# Reading a Nanobody Interface on a Truncated Resolvase, One Mutation at a Time

The target was a truncated resolvase from Staphylococcaceae, possibly a single domain of the full protein. Resolvases are enzymes that cut and rejoin DNA at specific sites.

Target sequence: MAKIGYARVSTQDQSLDGQIDTLEEYGCERIFSEKASGRKTKRTELDKCLDYLREGDILVVYKLDRLGRTTKQLIELSQWLDENSIDLHIIDMNVSTKDAMGKMFFTVLLQS

The binder was a nanobody, a single antibody domain that usually reaches its target through three loops, CDR1, CDR2 and CDR3.

Starting design: EVQLVESGGGLVQAGGSLRLSCVASGISELPYIMAWYRQPPGNERDWVATIVGTRPAYADSVKGRFTVSRDNAKNTLYLQMNSLEPEDTATYYCWDWDRDIWGQGTLVTVSS

The two are predicted to dock like this:
């Protein structure tokens, strides 16, 4: 069971460092980070992060919008994580899909 | 320009099988995160399956009957559908998670 962090920013600046610091303070063993507005490559850091995750791991992000651009993208990814027994934790909201209350809150949030 | 084209739909009797294909063009490799959705007549699109790399997730309604797979050499995503039921009647769409683009759909009709 490992805590794996993912950070994303529009530019390489101080806000990425703040996200990384927060993820480190949370106890993430490995952190993947990338520039969201950059030109797409064949494999993004998010792709590499998802490939690294295993059953029982926790994917940790500072804010939910770091994982995807649209509600559909977020719902889709969350369903995949759940099916593969990977928990999602969102630091700024203190929400984890690990427990039933967190899952319910997360589901309601994505519907809005 | 990236385009997705589904094929393989048709009329099949309950209990039968079909394999759907989704060919990606305009890119050198199949997107890392892809999904299948379906839209039953007169209803909204429902999630069917997602694949991240080679690791899939399925909706409860299709688990054990449907299998998603990818063939990167052919830039093709597959959906193998077994033990089809009339409730599986729908237009099936593949979806590129990152680019948020859809194929045109392929119709599957399951007769009782």
């Amino acid at each position: 069971m490992a805590k794996i962090g993912y950070a994303r920013v529009s530019t390489q600046d101080q806000s990425l460092d703040g996200q990384i610091d927060t993820l480190e303070e949370y106890g993430c063993e490995r952190i993947f980070s990338e520039k969201a507005s950059g030109r797409k490559t064949k494999r993004t850091e998010l792709d590499k992060c998802l490939d690294y995750l295993r059953e029982g791991d926790i994917l940790v992000v500072y804010k939910l919008d770091r994982l995807g651009r649209t509600t559909k993208q977020l719902i889709e990814l969350s369903q995949w994580l759940d099916e593969n027994s990977i928990d999602l934790h969102i630091i700024d909201m203190n929400v984890s899909t690990k427990d039933a209350m967190g899952k319910m809150f997360f589901t309601v949030l994505l519907q809005s | 320009e990236v385009q997705l084209v589904e094929s393989g739909g048709g009329l099949v009797q309950a209990g039968g099988s079909l394999r759907l294909s989704c060919v990606a063009s305009g890119i050198s490799e199949l997107p890392y995160i892809m999904a299948w959705y379906r839209q039953p007549p007169g209803n909204e699109r429902d999630w069917v399956a997602t694949i991240v790399g080679t690791r899939p997730a399925y909706a409860d309604s299709v688990k054990g009957r449907f299998t998603v797979s990818r063939d990167n050499a052919k830039n093709t995503l597959y959906l193998q559908m077994n033990s089809l039921e009339p409730e599986d009647t729908a237009t099936y769409y593949c979806w590129d998670w990152d680019r948020d683009i859809w194929g045109q759909g392929t119709l599957v009709t399951v007769s009782s």

Residues are numbered sequentially along each chain, not by an antibody scheme. Both the structures and the outcomes below were computed from modelled interfaces; nothing was measured, and whether any of these designs binds is unknown.

The site on the target was mostly helical. It offered greasy side chains (Leu46, Leu50, Leu67, Leu77 and Trp80) set among charged ones, including the acids Asp47, Asp51, Glu76 and Glu83 and the bases Arg43, Arg54 and Lys72. In the starting model, the nanobody's CDR1 lay near Arg43 and Asp47, CDR2 near Trp80 and Asn84, and CDR3 along Lys72, Gln73 and Glu76. Each variant below was compared with the parent sequence, meaning the best design so far.

## The edge of CDR2 and the CDR1 loop

The first variant carried Pro56 to Tyr in CDR2. Pro56 sat at the rim of the interface, where its backbone hydrogen-bonded to the target's Asn84. The mutation was strongly disfavored by the calculation. The model gave no dependable placement for Tyr56, so its contacts cannot explain the result; a much larger side chain may simply have been hard to fit there.

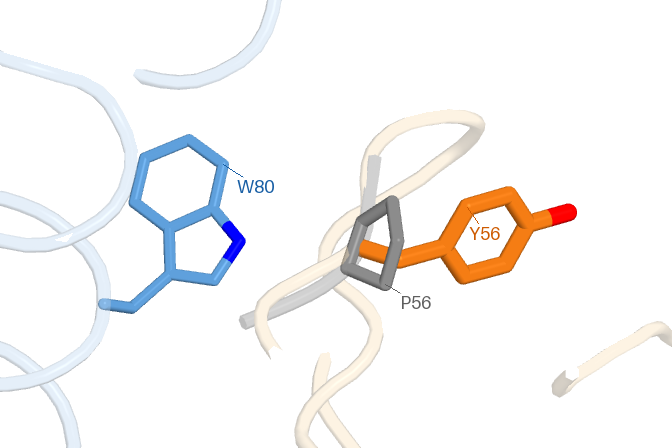
Pro56 to Tyr near the target's Trp80, with the old side chain in gray, the new one in orange and the target residue in blue. Dashes in these pictures mark polar contacts in a single prediction; only those that persist from model to model count as bonds in the text.

Next came Tyr32 to Gln in CDR1. Tyr32 lay against the target's Arg43 and Asp47 and hydrogen-bonded to Asp51. The calculation disfavored the change, and Gln32 could not be placed reliably. Glutamine is polar but lacks an aromatic ring, so the likely loss was the broad surface that tyrosine had laid over Arg43 and Asp47.

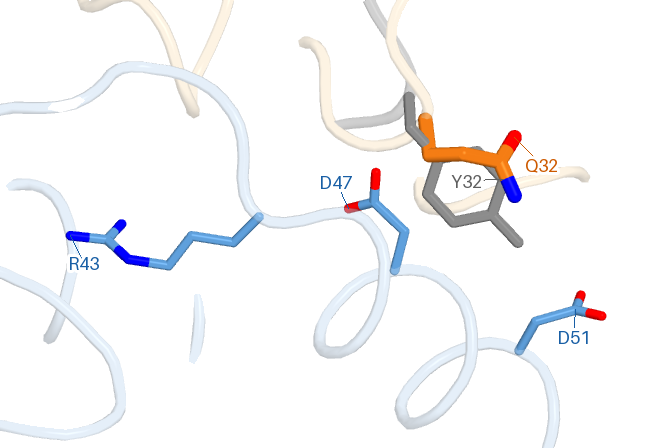
Tyr32 to Gln, shown with the target's Arg43, Asp47 and Asp51.

The third variant changed Glu29 to Ser, also in CDR1. Glu29 made only slight contact with the target's Lys42. This mutation was favored by the calculation, and Ser29 became part of the parent sequence. Ser29 had no lasting contact with the target. Losing an acid beside a lysine would not ordinarily be expected to help, and the contacts leave the gain unexplained.

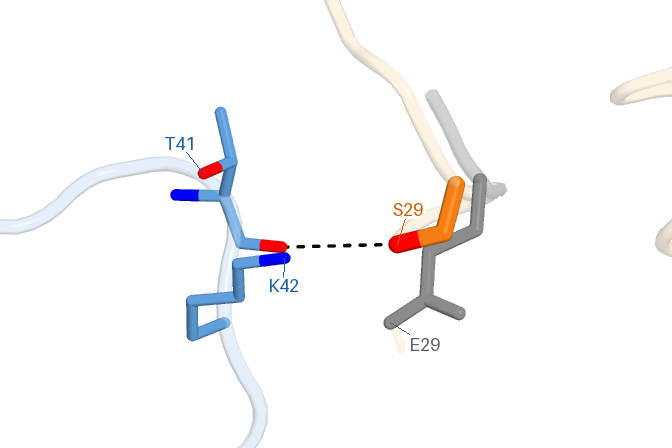
Glu29 to Ser, shown with the target's Thr41 and Lys42.

One position earlier, Ser28 was changed to His. Ser28 had no steady contact with the target. The parent sequence held its place, because the histidine was disfavored by the calculation. His28 made no steady contact either, so the contacts offer no reason.

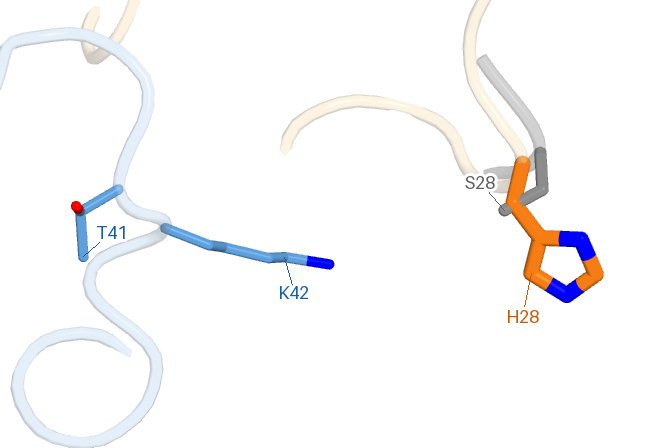
Ser28 to His, shown with the target's Thr41 and Lys42.

## CDR3 and its neighbors in CDR2

Attention moved to CDR3 with Trp97 to Tyr. Trp97 rested on the target's Leu46, Gln73 and Glu76, its side chain hydrogen-bonded to the backbone of Gln73, and its own backbone made a further hydrogen bond to Gln73. The calculation disfavored tyrosine. Tyr97 kept the backbone bond and its packing on Gln73, and its side chain now bonded to the backbone of Leu67, but the contacts with Leu46 and Glu76 were gone. Nearby, the binder's Asp98 lost a salt bridge with Arg69 and came close to the like-charged Asp47. The smaller ring probably covered less of the surface.

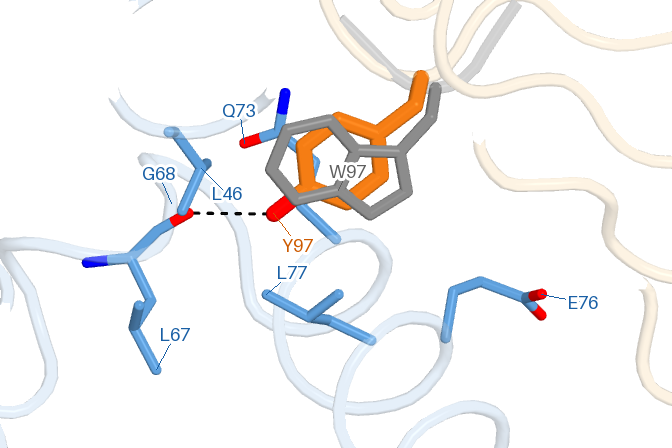
Trp97 to Tyr, shown with the target's Leu46, Leu67, Gly68, Gln73, Glu76 and Leu77.

Position 56 came up again, this time as Pro56 to Leu. In this parent sequence, which carried Ser29, Pro56 only grazed the target's Trp80 and Asn84. Leucine was strongly disfavored by the calculation. Its position could not be modelled with any certainty, so the cause stays open, though greasiness alone evidently did not suit this rim.

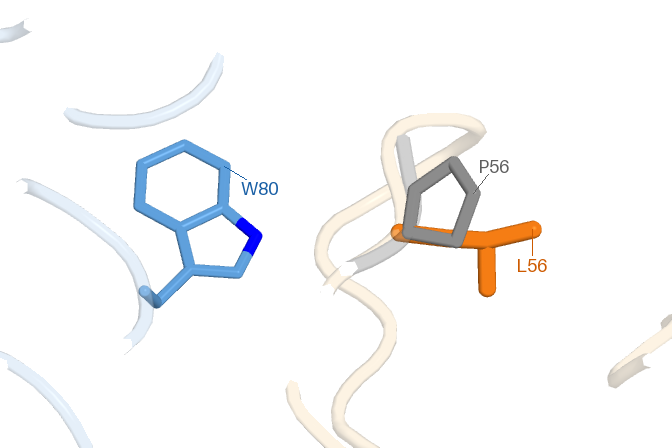
Pro56 to Leu, shown with the target's Trp80.

The next mutation was Trp95 to His in CDR3. Trp95 lay across the target's Lys72, Gln73 and Glu76. Histidine was favored by the calculation and joined Ser29 in the parent sequence. His95 touched Lys72 and Glu76 only lightly, so the gain did not come from more contact at this position. A side chain as bulky as tryptophan was perhaps more than the spot needed.

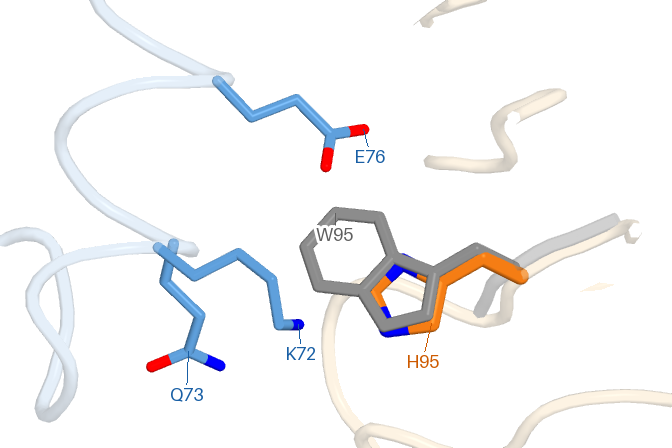
Trp95 to His, shown with the target's Lys72, Gln73 and Glu76.

Was the histidine itself important? His95 to Val put a small greasy side chain where His95 had brushed Lys72 and Glu76. The calculation neither favored nor disfavored it, and histidine stayed. Val95 had no steady contact with the target; the binder's Tyr32 gained packing on Asp51, while Pro56 lost its backbone hydrogen bond to Asn84. With so little contact to begin with, there was probably little to lose.

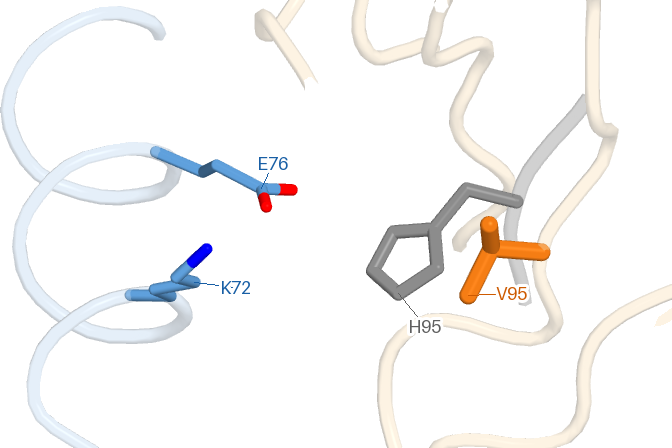
His95 to Val, shown with the target's Lys72 and Glu76.

In CDR2, Ala57 was changed to Tyr. Ala57 was tucked against the target's Trp80 and Glu83. The mutation was strongly disfavored by the calculation, and Tyr57 found no trustworthy position in the model. Alanine is tiny and tyrosine is not, so crowding is a reasonable inference.

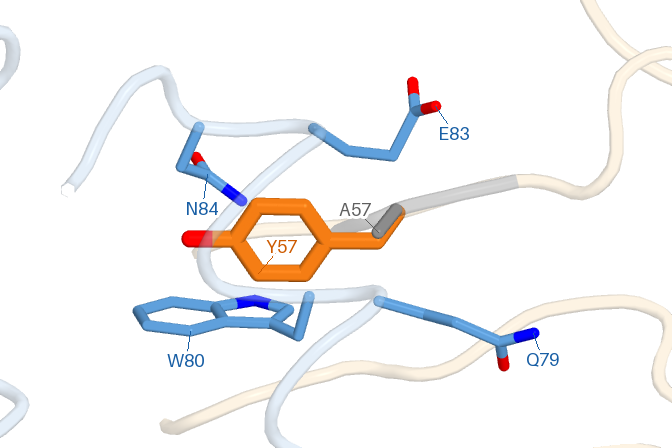
Ala57 to Tyr, with the variant laid onto the earlier design's pose beside the target's Gln79, Trp80, Glu83 and Asn84.

Back in CDR3, His95 to Ile tested a somewhat larger greasy side chain in place of the lightly touching histidine. The result was again neutral by the calculation, and the parent sequence did not change. Ile95 just reached Lys72, and the same shifts at Tyr32 and Pro56 appeared as with valine. Position 95 seemed tolerant of modest side chains, whether polar or greasy.

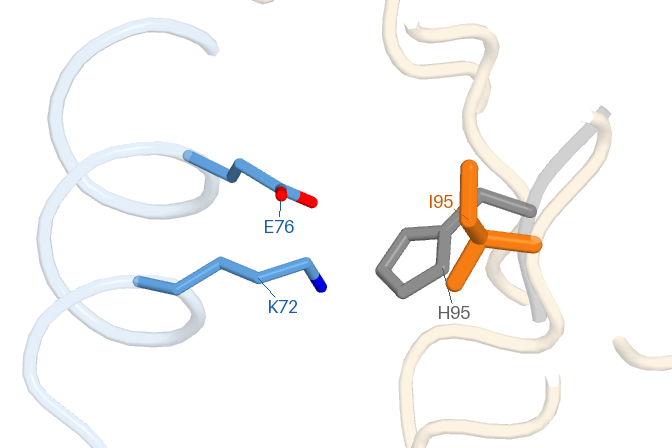
His95 to Ile, shown with the target's Lys72 and Glu76.

Trp97 to Leu removed the aromatic ring altogether. In this parent sequence, Trp97 packed against the target's Leu46, Gln73, Glu76 and Leu77, with both its side chain and its backbone hydrogen-bonded to Gln73. Leucine was strongly disfavored by the calculation. Leu97 still met Gln73, Glu76 and Leu77 and kept the backbone bond, but it lost Leu46 and the side-chain bond. Leucine is smaller and cannot hydrogen-bond through its side chain, which probably mattered, even though Tyr32 and Ile33 gained contacts elsewhere.

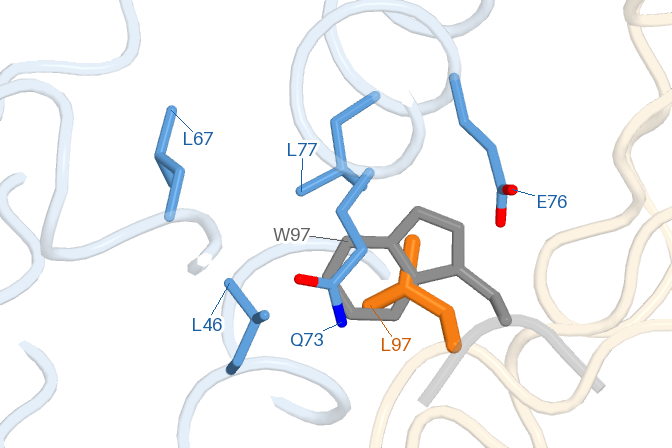
Trp97 to Leu, shown with the target's Leu46, Leu67, Gln73, Glu76 and Leu77.

Ala57 to Asn then tried a smaller, polar replacement at the spot facing Trp80 and Glu83. This too was strongly disfavored by the calculation. Asn57 had no reliable placement. Since asparagine is also larger than alanine, limited room could account for both variants at this position.

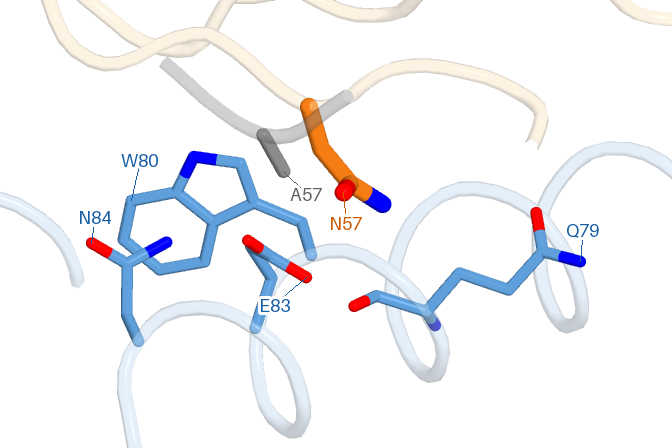
Ala57 to Asn, shown with the target's Gln79, Trp80, Glu83 and Asn84.

Asp98 to Glu lengthened an acidic side chain in CDR3 while keeping its charge. Asp98 had made only faint contact with the target's Lys40 and Gln73. The calculation saw no clear difference, so aspartate was retained. The backbone of Glu98 hydrogen-bonded to Arg69 and Gln73, yet this brought no predicted gain. The small effect fits so conservative a change.

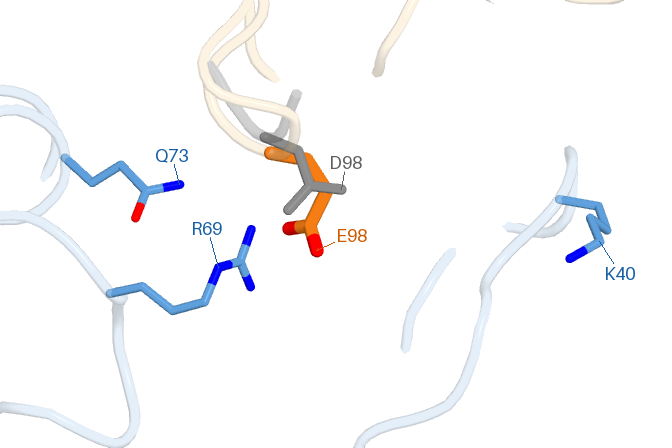
Asp98 to Glu, shown with the target's Lys40, Arg69 and Gln73.

## CDR1 and CDR2 revisited

Ile33 to Asn replaced a greasy CDR1 side chain with a polar one. Ile33 lightly touched the target's Asp47 and Leu50. The mutation was strongly disfavored by the calculation, and the model could not settle Asn33. A polar group is a poor match for Leu50, which may be part of the reason.

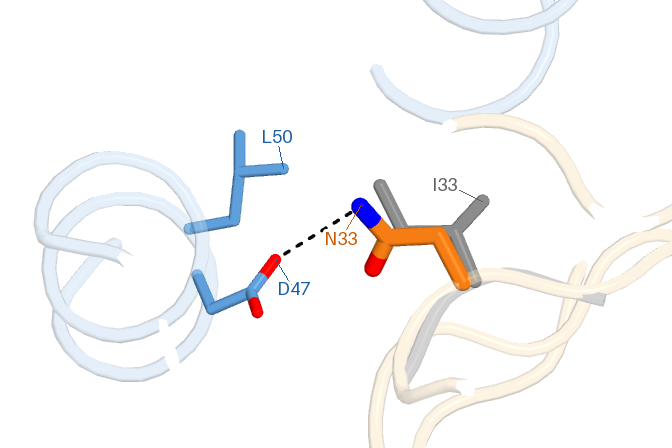
Ile33 to Asn, shown with the target's Asp47 and Leu50.

Ser29 to His revisited a position that had no steady contact with the target. The mutation came out level with the parent sequence, and serine stayed. His29 did pack against Lys42, but that added contact was not expected to improve binding, perhaps because it lay at the margin of the interface.

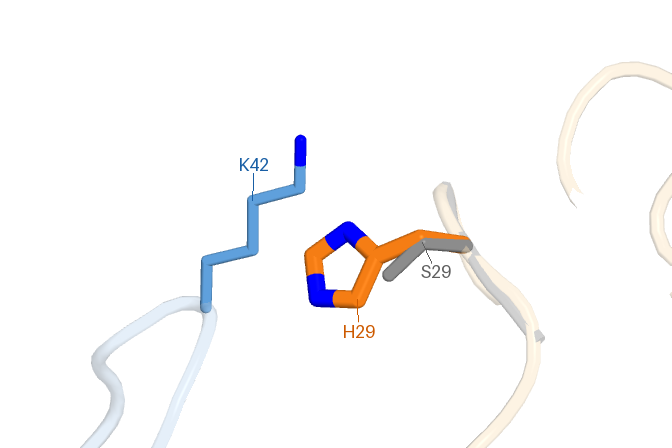
Ser29 to His, shown with the target's Lys42.

Arg55 to Val altered one of the busiest residues in CDR2. The side chain of Arg55 hydrogen-bonded to the backbone of the target's Leu50 and Leu53 and packed on Trp80, where the binder's backbone made another bond; it also sat near the like-charged Arg54. Valine was disfavored by the calculation. Val55 kept its packing and backbone bond at Trp80 but lost the side-chain bonds, which valine cannot make. Removing the clash of charge with Arg54 evidently did not make up for that.

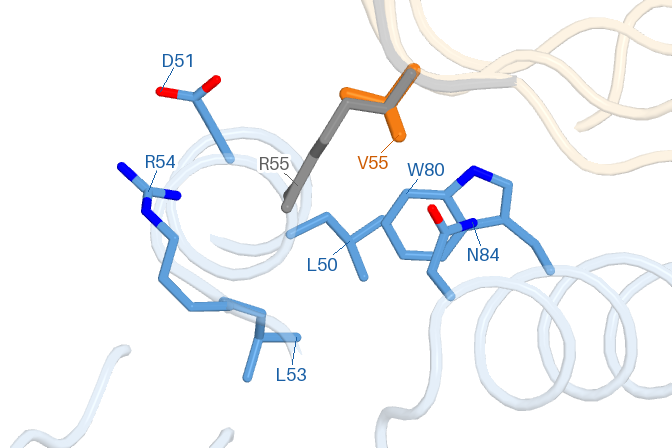
Arg55 to Val, shown with the target's Leu50, Asp51, Leu53, Arg54, Trp80 and Asn84.

Pro56 to Tyr was then repeated, now in a parent sequence carrying Ser29 and His95. Pro56 again held Asn84 through its backbone. This time the mutation was favored by the calculation, and Tyr56 entered the parent sequence. Tyr56 kept the backbone bond to Asn84. The new contacts arose elsewhere: the binder's Ile33 packed on Leu50 and Leu77, and the side chain of Tyr37 hydrogen-bonded to the backbone of Lys72. The benefit therefore looks indirect, and nothing shows whether Ser29, His95 or both changed the outcome.

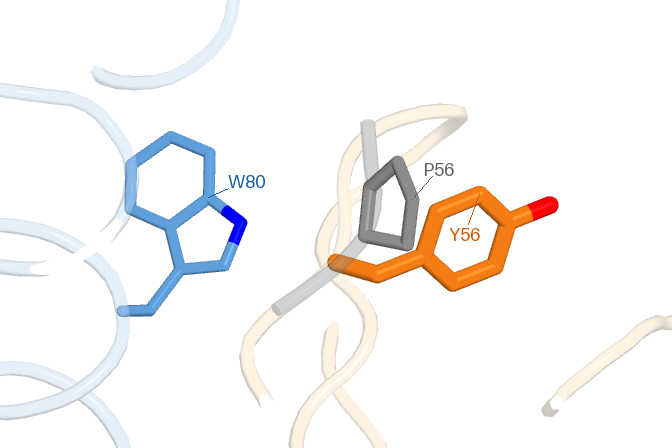
Pro56 to Tyr in the later parent sequence, shown with the target's Trp80.

Pro31 to Ser changed a CDR1 residue that had no steady contact with the target. It was disfavored by the calculation. Ser31 touched nothing steadily either, but Arg55 lost its packing on Asn84, and Asp98 came near the like-charged Asp47. Proline is more rigid than serine, so the loop may have shifted, though the contacts only hint at this.

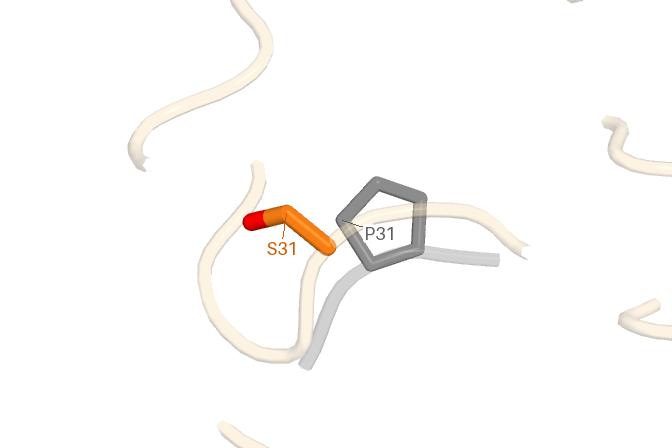
Pro31 to Ser, where no target residue lies close enough to be drawn.

The best design overall was therefore the parent sequence with Glu29 to Ser, Trp95 to His and Pro56 to Tyr. It was strongly favored by the calculation over the starting design.

Final design: EVQLVESGGGLVQAGGSLRLSCVASGISSLPYIMAWYRQPPGNERDWVATIVGTRYAYADSVKGRFTVSRDNAKNTLYLQMNSLEPEDTATYYCHDWDRDIWGQGTLVTVSS

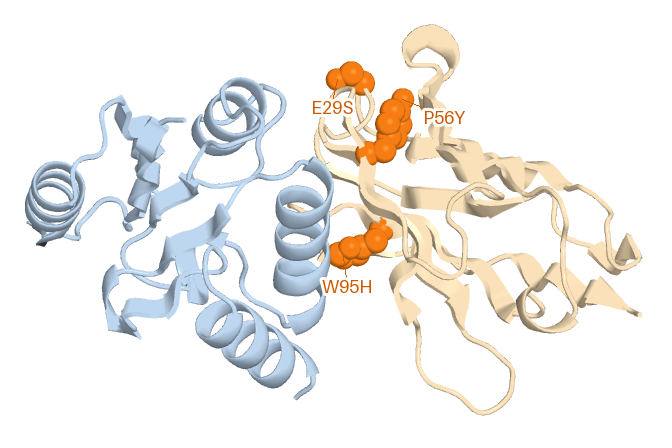
The whole final complex, with the target in pale blue, the binder in pale orange and the side chains that differ from the start as orange spheres.

## What this target wants from a binder

The predictions favor a large aromatic residue at position 97 that can both cover the greasy patch around Leu46 and Leu77 and hydrogen-bond to the backbone of Gln73. Tryptophan did this; tyrosine and leucine fared worse. In CDR1, they favor keeping the aromatic Tyr32 beside Arg43 and Asp47, and the greasy Ile33 facing Leu50, rather than the polar replacements tried.

In CDR2, Arg55 appears to earn its place through side-chain bonds to the target's backbone, while position 57 seems to want something as small as alanine against Trp80 and Glu83. Position 95 asks for less: histidine, valine and isoleucine were about equal, and histidine was favored over the bulkier tryptophan.

Away from the main contacts, serine was favored over glutamate at position 29, and histidine there made no difference. Changes at Ser28 and Pro31 were disfavored despite the absence of steady contacts, so a residue that touches nothing is not necessarily free to change.

Position 56 carries the widest lesson. Tyrosine was strongly disfavored in the starting design but favored once Ser29 and His95 were both present, and those two were never separated in that test. A mutation's predicted value belongs partly to the sequence around it, so a rejected one can merit a second look after the parent sequence changes.